Researcher: An isoleucine follows a proline in one helix of our target, a nucleoside 2-deoxyribosyltransferase-like protein, and side chains from across our three-helix minibinder converge on it.

The target sequence: MNKKLNNIQYIEAPAIYEVEVNDIPLFLAGGITNCPNWQKEFKSLLEKYVDDSNLVILNPRRENFPIGDPNEAFKQIKWEWEMFQKAKIISFWFSRGSLNPIVLFEYGKWLVQKEKPLFVGIDPQYSRKQDVEIQTRLERKDISLVYSLEALANEIKNYITKK

The starting binder: GREELKLLREFALAMYKFTQGLLADAIASGAPEALIARLRYFVQSFKDMWEALERILDEGDTSPETKQTVGQAFADMQ

Predicted starting complex, target first:
Amino acid sequence: MNKKLNNIQYIEAPAIYEVEVNDIPLFLAGGITNCPNWQKEFKSLLEKYVDDSNLVILNPRRENFPIGDPNEAFKQIKWEWEMFQKAKIISFWFSRGSLNPIVLFEYGKWLVQKEKPLFVGIDPQYSRKQDVEIQTRLERKDISLVYSLEALANEIKNYITKK
Amino acid sequence: GREELKLLREFALAMYKFTQGLLADAIASGAPEALIARLRYFVQSFKDMWEALERILDEGDTSPETKQTVGQAFADMQ
């Protein structure tokens, strides 16, 4: 039974998720701390643009991260690693507000692995915008960089509908 | 557990080295002082995280302050 239009599945850290055969899991990579909640805005844009309910949004941003337990930091890293593996497509949004060094580290890792579609957007106010642009152009000529969440959501829409 | 914290220590060390490289590049390229200051903060935060994990793993430190150093540093840099 097909899901209803605009009934996208949402998985937030640290929820457990098991991939179903027709799922299209999308990982939302990008800054969290000291960044606007762009993940919420991006979710709304995807809901507006994507009619197919097979999309599964994997969102690492959660409220109330438990800073007092070091095991929770490891669990977060492990959850993100697992969701990156389960993801069919990965989106990076380089948000204004902070550099987010972990996001840059993750981008370096995924930029050189060409097995998964990678969609990349950069807020024009991101402090290392030129570094992301240069590295992307040198490593992945197939990636067209976009500069708004609307453009990024539209690229994902086009990918899903093109099949 | 202990093995997971060893892996987290390796992550913290890797991030410390990574941000040191970003800082060195920013200084060499004449980046704005505000960006350099932010990079120095991130380098120090990952060093603090790594050292806190060293104390937990090698010295048996169970203090809430040391545990919170690890979690806060990780949270700050996501």

Modeller: That is target I102, part of a hydrophobic surface with L99, P101, L104 and F105. All structures and binding effects here are computed predictions, not laboratory measurements.

Researcher: What does F11R/K67L do in binder helices 1 and 3?

Modeller: Predicted affinity is far lower, so the start remains the incumbent, our best design so far. F11 rests against target I77 and I102. R11 leaves them for target F105 and a salt bridge with E106, near the like-charged K109. Position 67 still meets target P70. Lost aromatic packing is a plausible cause, but neither swap is isolated.

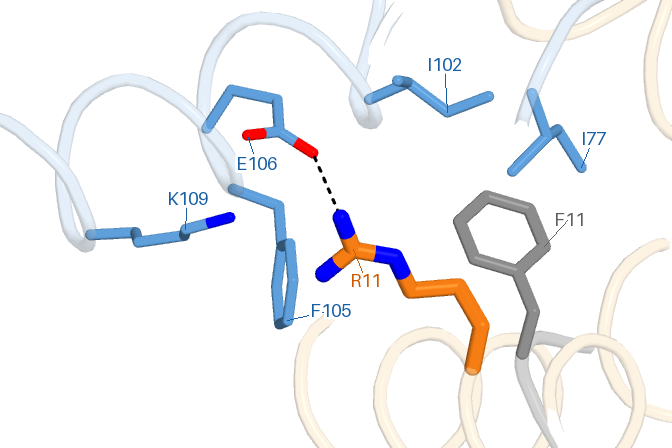
F11R, with the old side chain gray, the new one orange, and target I77, I102, F105, E106 and K109 blue. Throughout, dashed lines are the polar contacts of just the one model drawn; a bond that most other predictions lack is treated as absent in the text.

Researcher: And E4F, early in helix 1?

Modeller: It is a poorer predicted binder and is dropped. E4 lies against target F74, and the ring adds K75. These contacts don't explain the decline.

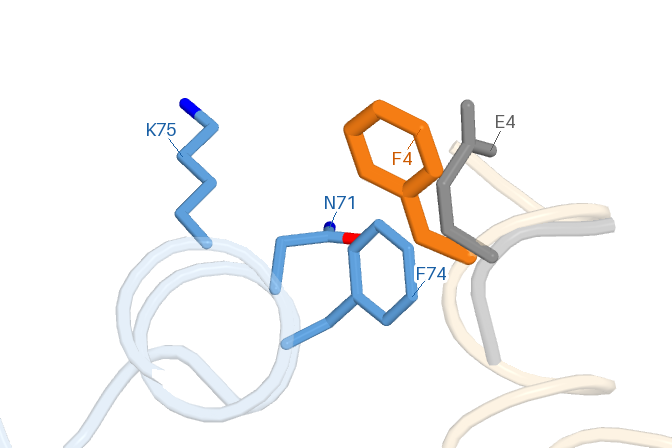
E4F beside target N71, F74 and K75.

Researcher: What about R38E in helix 2?

Modeller: This swap is predicted to boost binding and is kept. Arginine only grazes target G97 and S98, whereas glutamate lies against L99 and hydrogen-bonds to its backbone. A carboxylate can accept a bond from a backbone NH, which probably explains the gain.

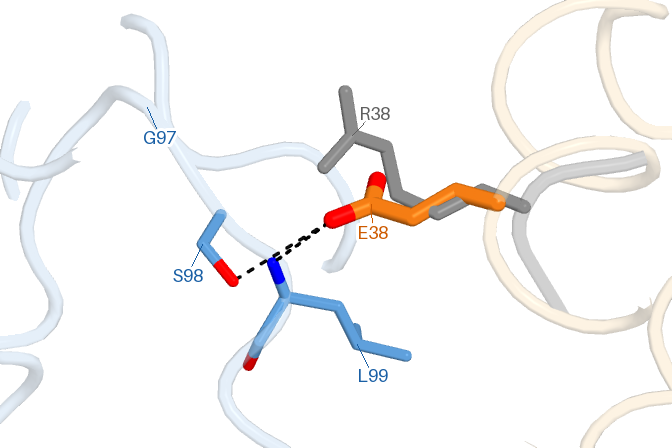
R38E beside target G97, S98 and L99.

Researcher: How does L22W fare in helix 1?

Modeller: Predicted affinity is lower, so leucine stays. It only brushes target L104 and R128, while tryptophan reaches L99, P101 and L104. However, binder T19 loses target P101, suggesting that the bulky ring disturbs neighbouring packing.

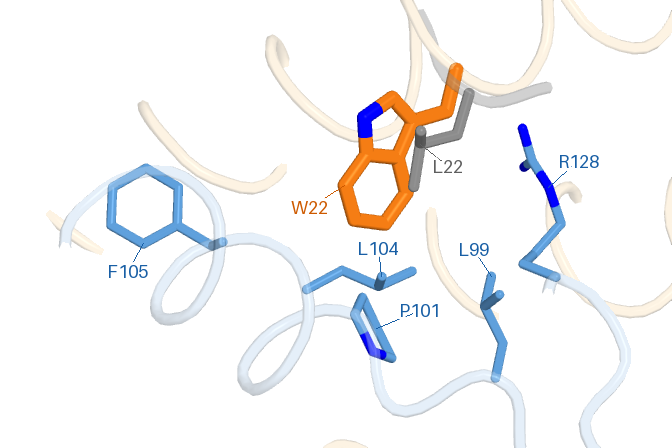
L22W with target L99, P101, L104, F105 and R128.

Researcher: And D76R in helix 3?

Modeller: Predicted binding is about the same, and the incumbent stands. Either residue merely skims target T33, so the charge probably matters little.

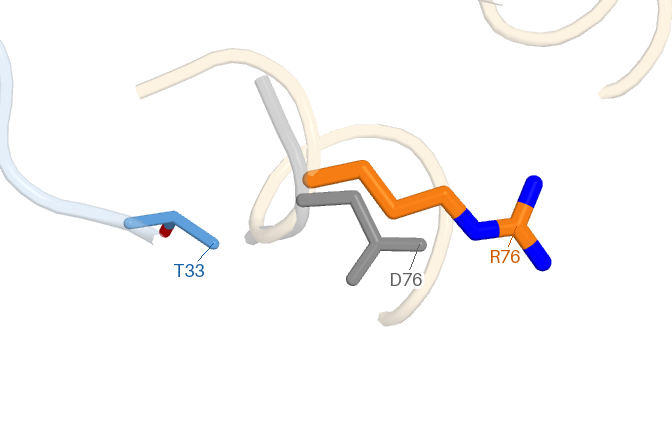
D76R near target T33.

Researcher: What happens with F11W?

Modeller: The variant is a better predicted binder and becomes the incumbent. Both rings sit against target I77 and I102. With the partners unchanged, the larger indole may simply cover these hydrophobic side chains more fully.

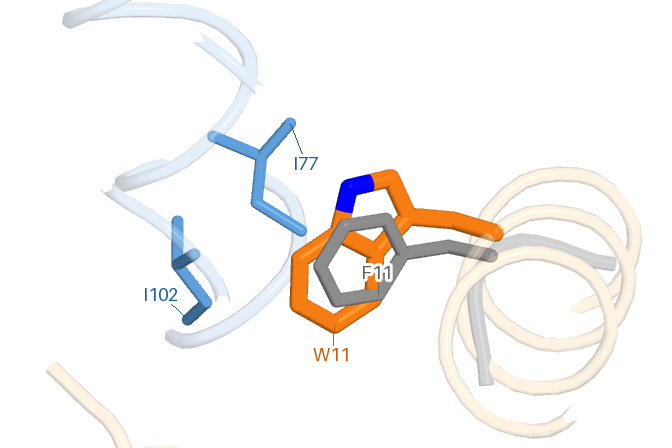
F11W with target I77 and I102.

Researcher: What about F42Y in helix 2?

Modeller: Predicted affinity hardly moves, so phenylalanine stays. Tyrosine preserves the packing against target L99 and P101 and adds a hydrogen bond to S98. Meanwhile, binder Q78 loses its backbone hydrogen bond to target N100, which may offset the addition.

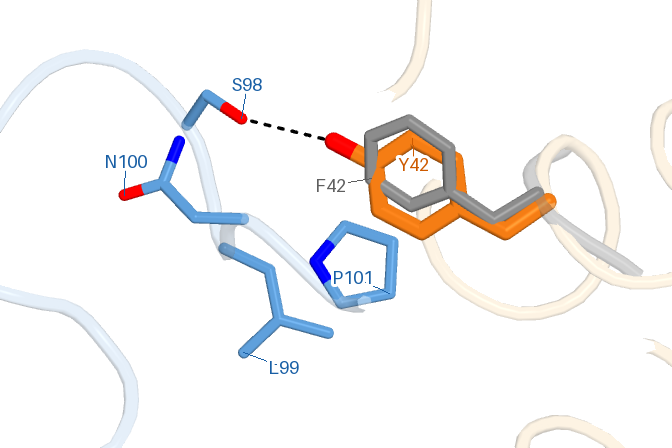
F42Y with target S98, L99, N100 and P101.

Researcher: And L39T/M77G, in helices 2 and 3?

Modeller: Predicted affinity is higher, and both swaps carry forward. T39 touches target L99 as leucine does. In the incumbent, M77 only brushes target N100, P101 and I102, whereas G77 makes a backbone-to-backbone hydrogen bond with I102. Binder L22 also gains packing and a backbone hydrogen bond with target R128, and binder L35 reaches target S127. Smaller side chains may let the binder settle closer, though neither swap can be credited alone.

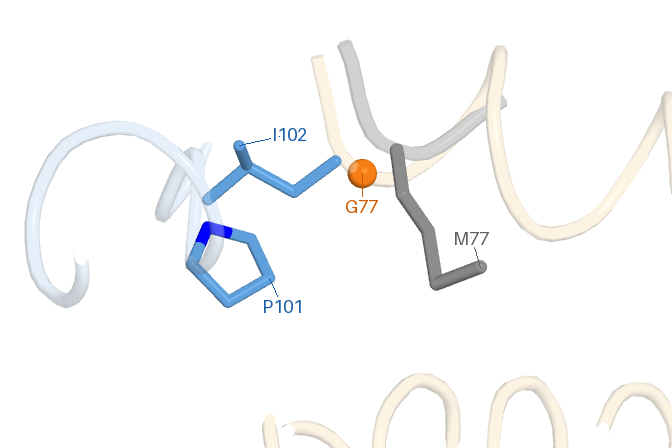
M77G beside target P101 and I102.

Researcher: What does L7F do in helix 1?

Modeller: It leaves predicted binding essentially unchanged and is not kept. Leucine contacts target F74, and phenylalanine extends to I77 as well. Binder W11 already meets that isoleucine, perhaps leaving little to gain.

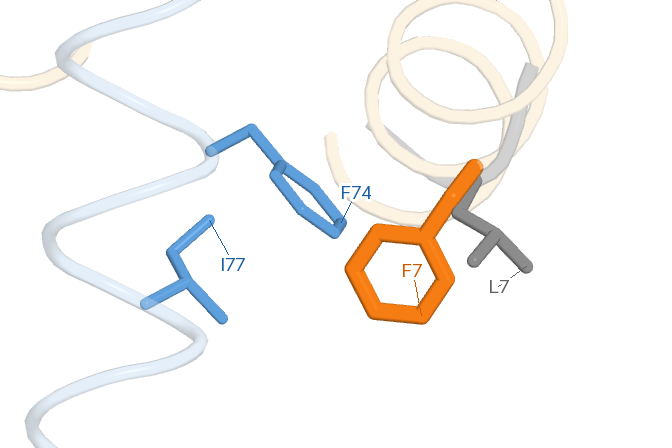
L7F with target F74 and I77.

Researcher: How about D76H?

Modeller: It is a comparable predicted binder, so aspartate remains. Both side chains sit at the fringe of target T33 and S98. Together with the arginine variant, this suggests a tolerant position.

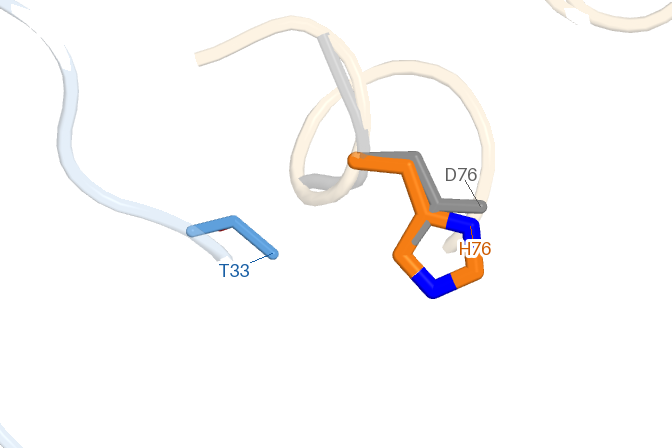
D76H near target T33.

Researcher: And Q78M, at the binder's C-terminus?

Modeller: Predicted affinity is similar, and glutamine stays. Both residues touch target I32 and pair their backbones with I32 and T33. Methionine gives up hydrogen bonds to target E80 and N100 for packing against F65 and Q76, while binder F46 loses target I102. The gains and losses seem to balance.

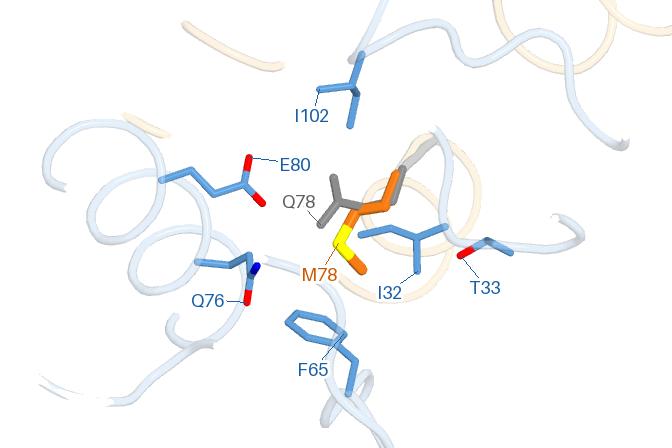
Q78M among target I32, T33, F65, Q76, E80 and I102.

Researcher: What comes of L35D in helix 2?

Modeller: There is no clear change in predicted binding, and the incumbent holds. Leucine leans on target S127 and R128, while aspartate scarcely reaches S127. Binder E38 also loses its packing with target S98. These contacts apparently contribute little.

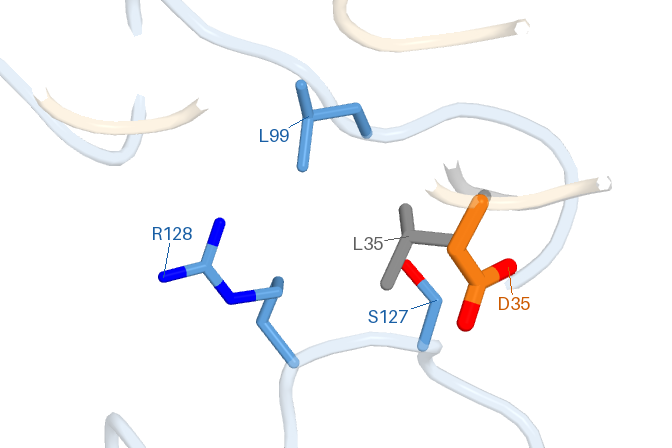
L35D with target L99, S127 and R128.

Researcher: And Q68K in helix 3?

Modeller: Predicted affinity stays about level, so the swap is set aside. Glutamine rests against target I67, whereas lysine only grazes I67 and G68. That loop contact looks dispensable.

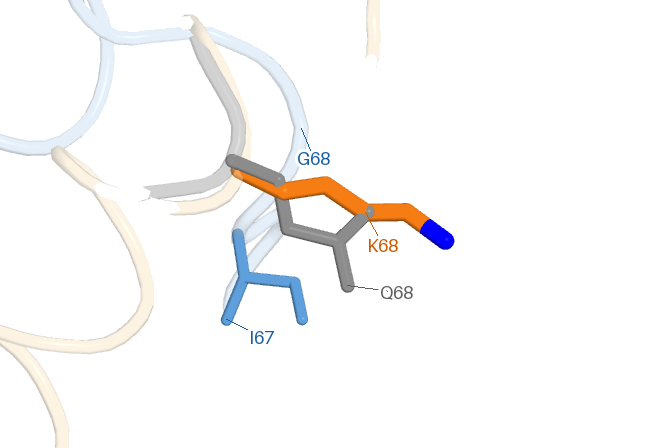
Q68K beside target I67 and G68.

Researcher: What about E4N/W50Y?

Modeller: The pair is predicted to bind about as well as the incumbent, and neither swap is kept. N4 retains glutamate's contact with target F74. At position 50 in helix 2, neither ring steadily touches the target. Position 4 may suit polar residues better than phenylalanine, although asparagine is not seen alone.

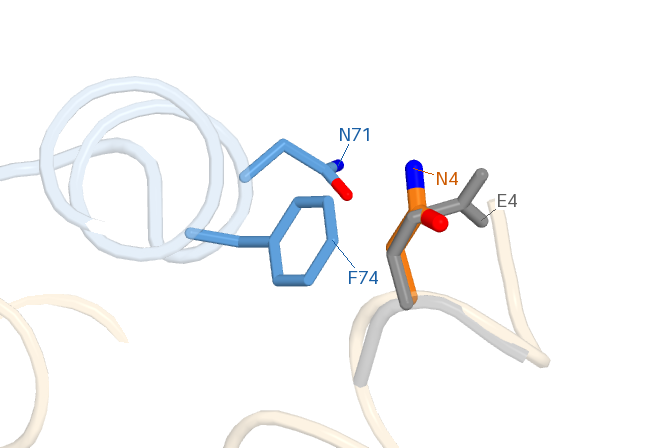
E4N beside target N71 and F74.

Researcher: How does G77A compare?

Modeller: Predicted binding is much the same, so glycine remains. Alanine exchanges the backbone hydrogen bond with target I102 for packing against it. Binder F46 loses target I102, and binder Q78 loses its bond to target E80. Small size may therefore matter more here than glycine's particular hydrogen bond.

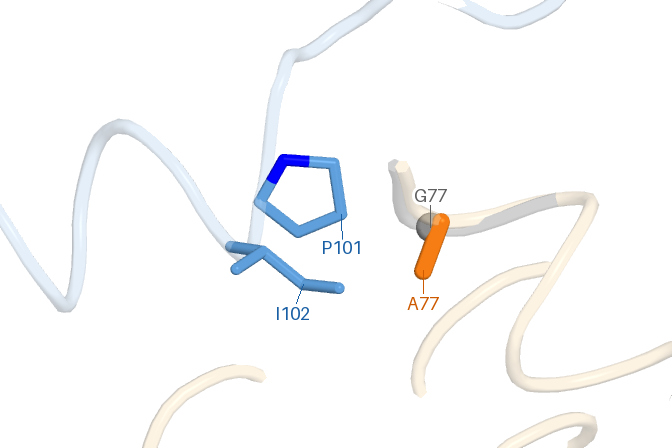
G77A beside target P101 and I102.

Researcher: Which design is best overall?

Modeller: The one carrying F11W/R38E/L39T/M77G. Its predicted affinity is far higher than the start's, and its interface is modelled with confidence.

Its sequence: GREELKLLREWALAMYKFTQGLLADAIASGAPEALIAETRYFVQSFKDMWEALERILDEGDTSPETKQTVGQAFADGQ

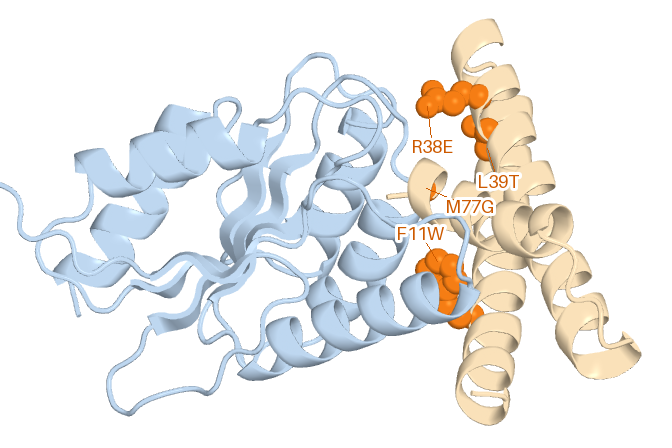
The final complex, with the target pale blue, the binder pale orange and side chains that differ from the start as orange spheres.

Researcher: So what does this target want from a binder?

Modeller: The predictions favor hydrophobic cover around target I77, P101, I102 and F105, with tryptophan at binder position 11. Binder M15, F18, F42, F46 and F74 complete that cover, though among them only F42 is varied, and it accepts tyrosine.

They also favor hydrogen bonds to the target's backbone: glutamate at binder position 38 reaches target L99, and the main chain at position 78 pairs with target I32 and T33. Glycine or alanine suits binder position 77, alongside threonine at 39. Binder positions 7, 35, 68 and 76 tolerate the swaps seen here.

The predictions argue against phenylalanine at binder position 4, tryptophan at 22, and arginine at 11 combined with leucine at 67. They favor a larger ring where it suits the surface, as at position 11, but touching more of the target is not enough by itself.